Designing a nanobody against an Hpt domain-containing protein from Hoeflea

Target sequence: MASQPKSVDKLDQLPDEAQNRIAQLRLLFVARCKENLIQIRQVLDDRAAANGPMTQDPSLIKLAHSLAGASAIFGYKDLGRTAFKLESTLREVNYPEADFTQAVEDLIEQLTALD

Starting nanobody, numbered sequentially like the target: EVQLQASGGGLVQAGGSLRLSCAASGRTYLIGPMAWFRQAPGKEREFVTAIGLSSGITSYTDSVKGRFTISRDNAKNTVYLEMNSLKPEDTAVYYCATKRVGSSGRVTNPGGYDYWGQGTQVTVSS

All structures and binding effects here are model predictions, and experiments might show something different.

1. How do glutamate in place of the binder's Arg100 and threonine in place of its Ser104 look for binding? Poor; predicted binding deteriorates sharply, with no reliable pose. In the parent, the best design so far, Arg100 forms a salt bridge with target Glu105 and Ser104 hydrogen-bonds to target Glu97. Facing Glu105 with another acid probably hurts, but the two mutations cannot be separated.

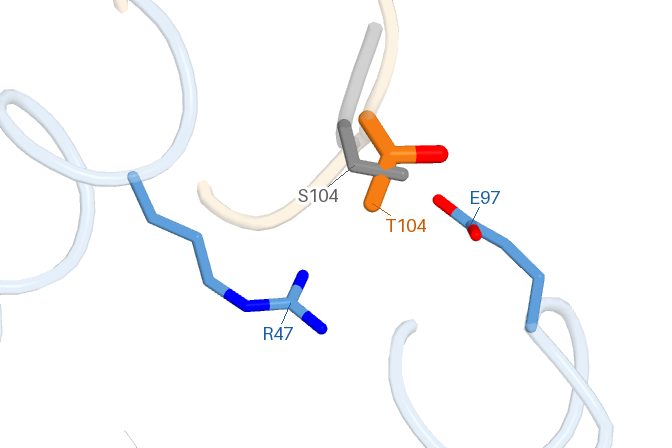
Threonine in place of Ser104, overlaid on the parent's pose near Arg47 and Glu97, with the old side chain gray, the new one orange and target residues blue. Only one of the repeated predictions is pictured each time, with dashes for its possible hydrogen bonds; the discussion ignores those that don't recur across predictions.

2. Would isoleucine in place of Pro33 make a stronger or a weaker candidate? Much weaker, the prediction suggests. Pro33, in CDR1, rests against target Ala48, whereas this design finds no dependable placement. The compact ring may suit that spot or hold the loop in shape.

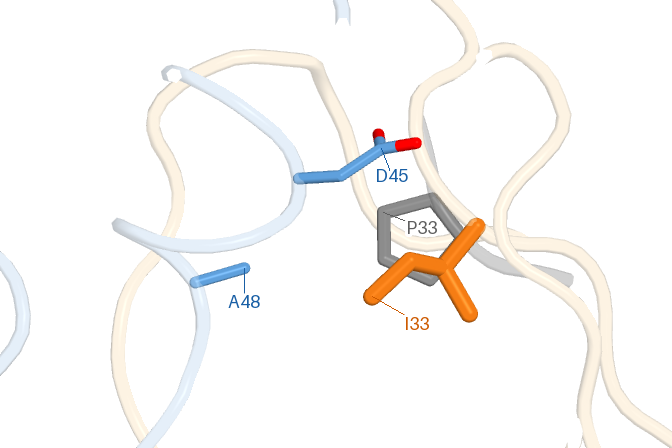
Isoleucine in place of Pro33, with target Asp45 and Ala48.

3. Does lysine in place of Tyr29 increase binding, decrease it or leave it unchanged? Predicted binding is about unchanged, so the parent stays. Lysine keeps this CDR1 position's backbone hydrogen bond to target Arg41 and its contact with Thr112. The hydrogen bond and packing with target Glu109 go, though the binder's Leu30 now touches that residue. The ring appears dispensable.

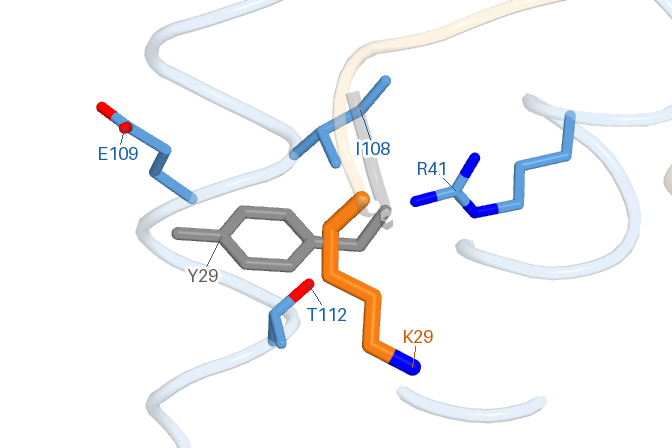
Lysine in place of Tyr29, with target Arg41, Ile108, Glu109 and Thr112.

4. Which binds more tightly, the parent or a design with lysine in place of Ser55? The parent is predicted to, by far. Ser55, in CDR2, lies against target Asp45 and makes a backbone hydrogen bond to it. The lysine design has no trustworthy pose, suggesting that a snug fit matters more here than opposite charge.

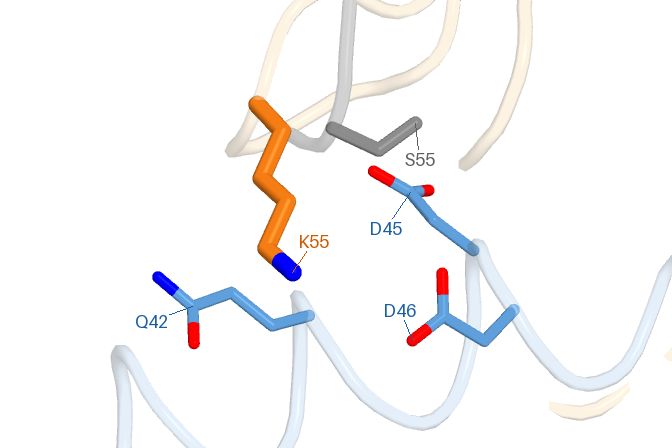
Lysine in place of Ser55, with target Gln42, Asp45 and Asp46.

5. What happens to affinity with glutamine in place of Leu30? Predicted affinity falls steeply, and no convincing complex emerges. Leu30 packs from CDR1 against target Glu105 and Ile108, and a polar amide is probably a poor cover for that helix's hydrophobic surface.

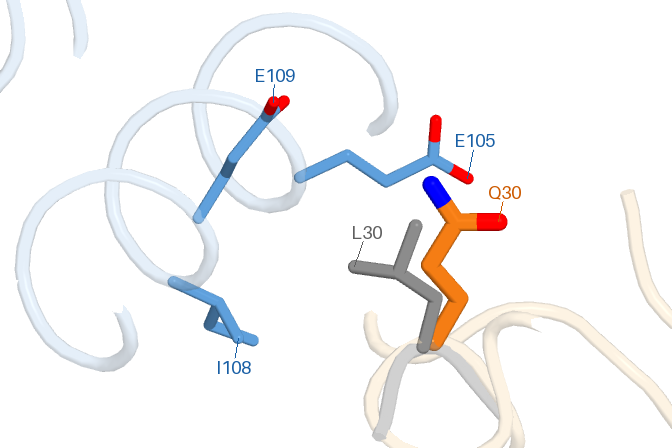
Glutamine in place of Leu30, with target Glu105, Ile108 and Glu109.

6. How does arginine in place of Ser104 look for binding? Promising; predicted binding improves, and this design becomes the parent. The CDR3 position trades its hydrogen bonds to target Glu97 for packing against Arg47 and Met54. The longer side chain seems to reach surface that serine cannot.

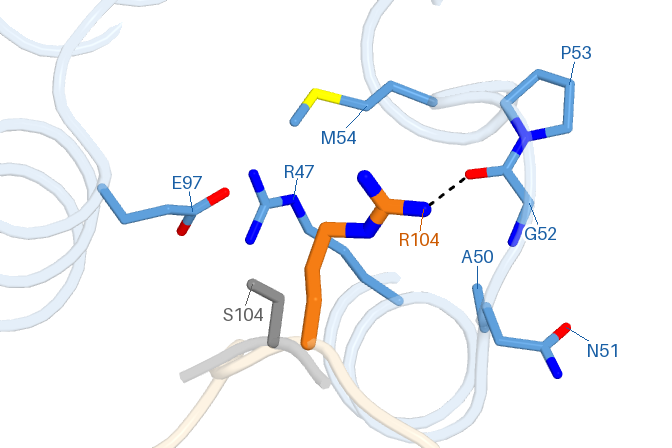
Arginine in place of Ser104, with target Arg47, Met54, Glu97 and nearby loop residues.

7. Would histidine in place of Arg100 make a stronger or a weaker candidate? Weaker, by prediction. Arginine, in CDR3, lies along target Thr101 and forms a salt bridge with Glu105, while histidine manages only a hydrogen bond to Glu105. Being shorter and mostly uncharged, it is probably a lesser partner for the acid.

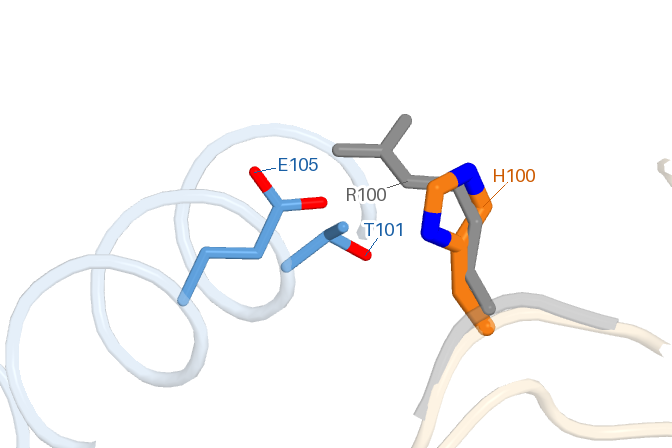
Histidine in place of Arg100, with target Thr101 and Glu105.

8. Which way does valine in place of Gly102 move binding? Predicted binding decreases. Valine touches target Phe100, Thr101, Val104 and Glu105, but glycine's backbone hydrogen bond to target Arg47 disappears. The binder's Arg100 also leaves Thr101, and its Val101 leaves Ile108. The added bulk appears to unseat CDR3.

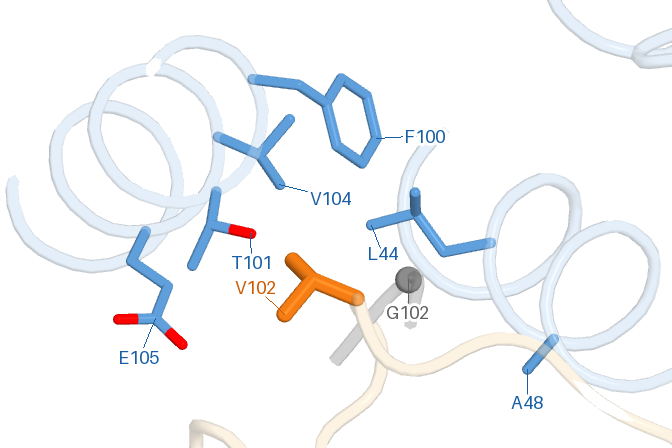
Valine in place of Gly102, with target residues including Phe100, Thr101, Val104 and Glu105.

9. Between the parent and a design with tyrosine in place of Arg104, which binds more tightly? The parent, by a wide predicted margin. Arginine lies against target Arg47 and Met54, but the tyrosine design settles into no credible pose. A rigid, uncharged ring may be unable to stand in for the flexible, basic chain.

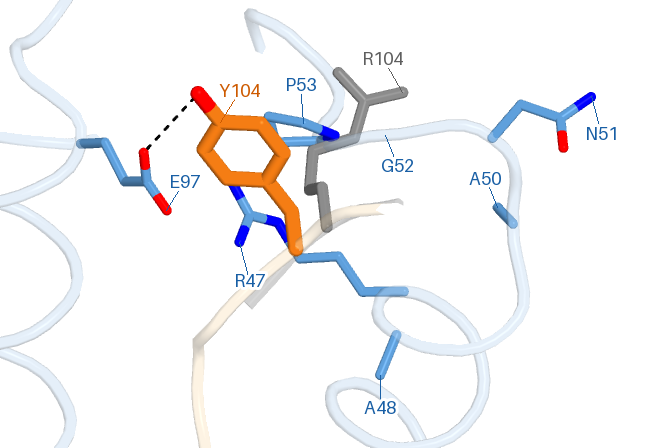
Tyrosine in place of Arg104, with target residues including Arg47, Ala48 and Glu97.

10. How does affinity respond to lysine in place of Ile57? Predicted affinity rises, and the mutation joins Arg104 in the new parent. Isoleucine only grazes target Asp46 from CDR2, whereas lysine forms a salt bridge with it. This likely puts an underused position to work.

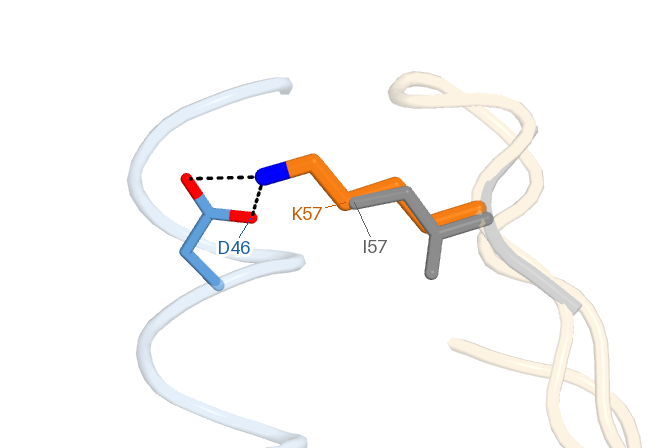
Lysine in place of Ile57, with target Asp46.

11. How do lysine in place of Ser55 and glutamate in place of Arg104 look together? Poor; predicted binding deteriorates greatly, and the pose is uncertain. In the parent, Ser55 hydrogen-bonds to target Asp45, while Arg104 touches target Met54 and makes a backbone hydrogen bond to Glu97. Lys55 is already damaging alone, so glutamate's share is unknown.

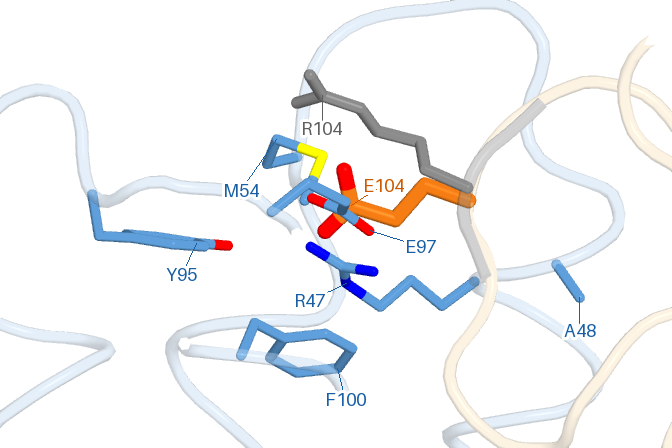
Glutamate in place of Arg104, overlaid on the parent's pose, with target residues including Arg47, Met54 and Glu97.

12. Would aspartate in place of Arg104 make a stronger or a weaker candidate? Far weaker in the prediction, with no reliable placement. Arg104 sits near the like charge of target Arg47, so an acid might seem suitable. But aspartate is probably too short to reach target Met54 and may be repelled by Glu97.

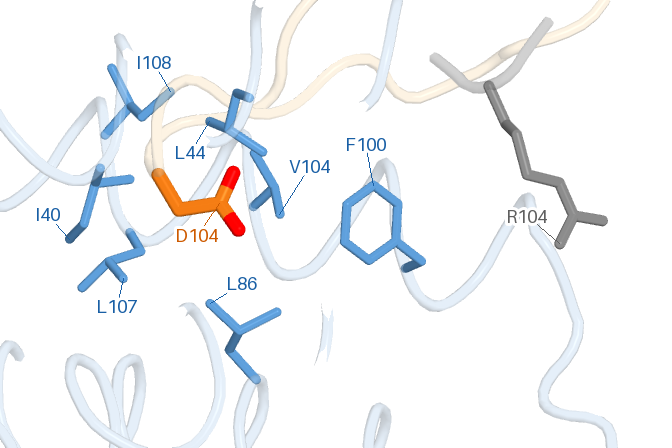
Aspartate in place of Arg104, overlaid on the parent's pose, with target residues including Leu44, Phe100 and Val104.

13. Is binding raised or lowered by phenylalanine in place of Leu30 plus glutamate in place of Leu53? It is predicted to be much lower. Phe30 keeps contact with target Glu105 but loses Ile108, and the binder's Tyr29 leaves Glu109 while meeting Thr112. Glu53, in CDR2, keeps the backbone hydrogen bond to target Asp45 and gains a salt bridge with Arg41, yet brings its charge close to Asp45. Either mutation could be responsible.

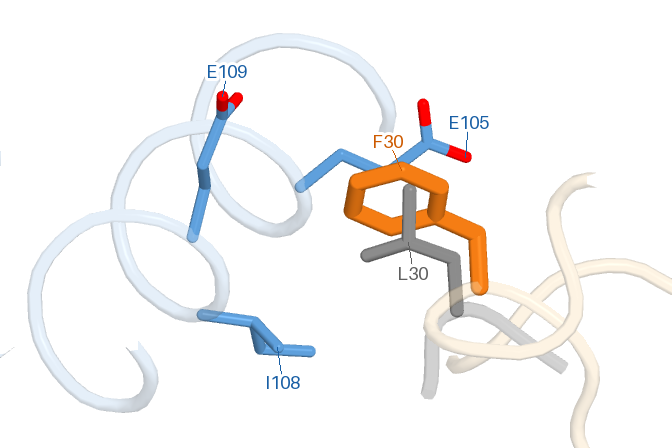
Phenylalanine in place of Leu30, with target Glu105, Ile108 and Glu109.

14. Which binds more tightly, a design with serine in place of Pro33 or the parent? The parent is expected to. Serine gives up the contact with target Ala48, and the binder's Leu30, Leu53 and Lys99 lose interactions with Ile108, Asp45 and Ala48, respectively. New contacts from its Tyr29 and Arg104 apparently do not compensate. With isoleucine also unfavorable, proline may be organizing its surroundings.

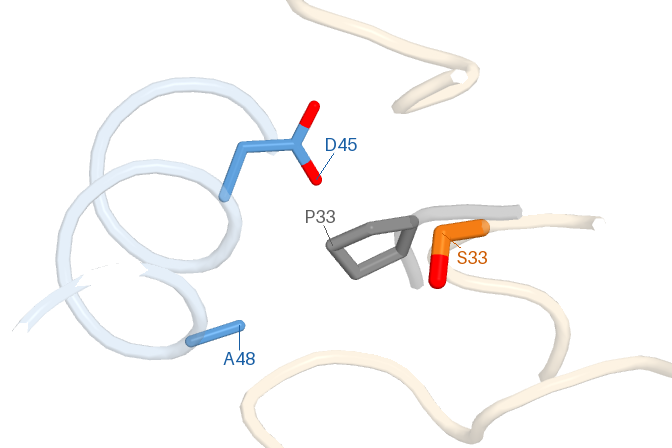
Serine in place of Pro33, with target Asp45 and Ala48.

15. What becomes of affinity with tyrosine in place of Gly52 and leucine in place of Arg104? Predicted affinity falls. Where glycine in CDR2 only brushes target Asp45, tyrosine presses on Asp45, Ala48 and Ala49. The binder's Leu53 and Ser55 each lose a hydrogen bond to Asp45, and Pro33 leaves Ala48, which suggests crowding. Leu104 lies against target Arg47 and Glu97 but lacks the Met54 contact and the backbone bond to Glu97, so it may contribute too.

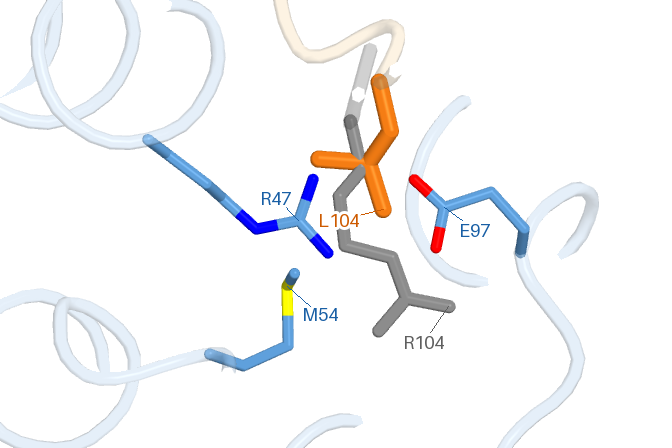
Leucine in place of Arg104, with target Arg47, Met54 and Glu97.

16. How do valine in place of Met34 and isoleucine in place of Gly105 look for binding? Promising; predicted binding improves, and both enter the parent. Direct contacts explain little: CDR1 position 34 has no lasting target contact either way, and CDR3 position 105 goes from skimming target residues 47–50 to skimming only Ala48. The binder's Arg106 leaves Asn51 and gains hydrogen bonds to the backbone of target Ala49 and Ala50. Its Tyr29 gains Thr112, while Pro33 and Lys99 lose Ala48. The loops may sit better, but neither mutation can be singled out.

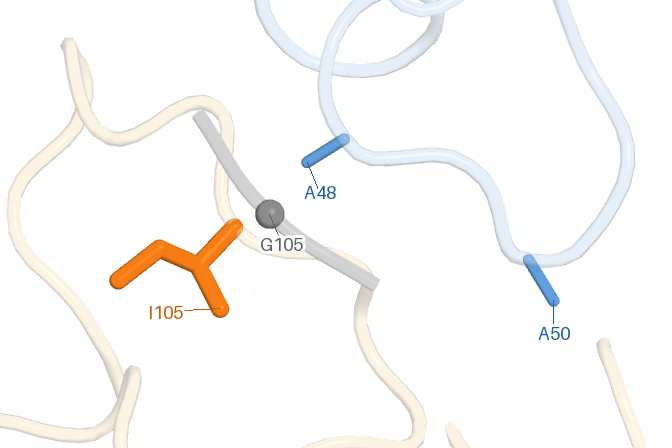
Isoleucine in place of Gly105, with target Ala48 and Ala50.

17. Would serine in place of Gly32 make a stronger or a weaker candidate? Weaker, the model suggests. Serine turns a faint CDR1 contact with target Asp45 into a hydrogen bond, and the binder's Arg104 reaches Pro53. However, its Tyr29, Ser54 and Val101 lose packing on target Thr112, Gln42 and Ile108, respectively. Even a small side chain here seems to shift the fit.

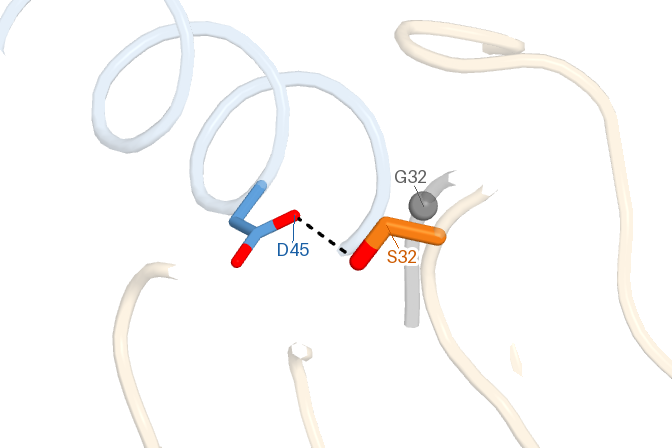
Serine in place of Gly32, with target Asp45.

The best design overall is design 16, which carries Val34, Lys57, Arg104 and Ile105. It is predicted to bind far better than the starting nanobody, with moderate confidence in the modelled interface.

Final sequence: EVQLQASGGGLVQAGGSLRLSCAASGRTYLIGPVAWFRQAPGKEREFVTAIGLSSGKTSYTDSVKGRFTISRDNAKNTVYLEMNSLKPEDTAVYYCATKRVGSRIRVTNPGGYDYWGQGTQVTVSS

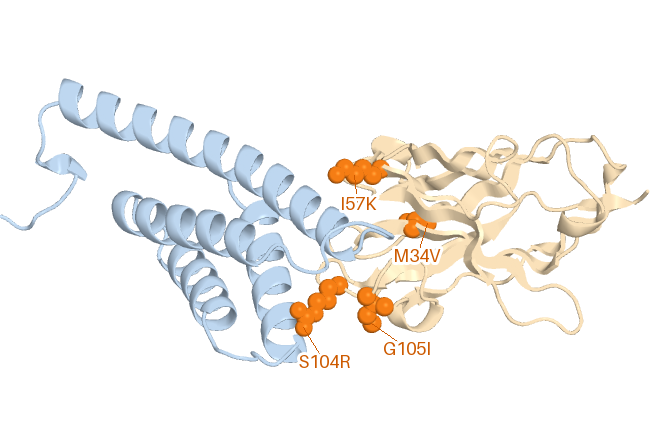
The final complex, with the target pale blue, the binder pale orange and side chains that differ from the start as orange spheres.

What does this target want from a binder? The predictions favor basic side chains that reach its acids: the binder's Lys57 to Asp46, Arg100 to Glu105 and Arg104 to Glu97, the last a salt bridge in the final model. The untested Arg27 likewise pairs with target Glu109. They favor aliphatic packing, with the binder's Leu30 and Val101 on target Ile108 and Val101 also on Leu44. Binder residues 53–55 hydrogen-bond to target Asp45, while Arg106 and Val107 hold the target's backbone around Ala48 to Gly52.

The predictions also favor keeping proline at binder position 33, serine at 55 and glycine at 32 and 102, whereas position 29 tolerates lysine. They argue against glutamine at 30, histidine at 100, aspartate or tyrosine at 104, and added bulk that wins a local contact at the expense of those around it.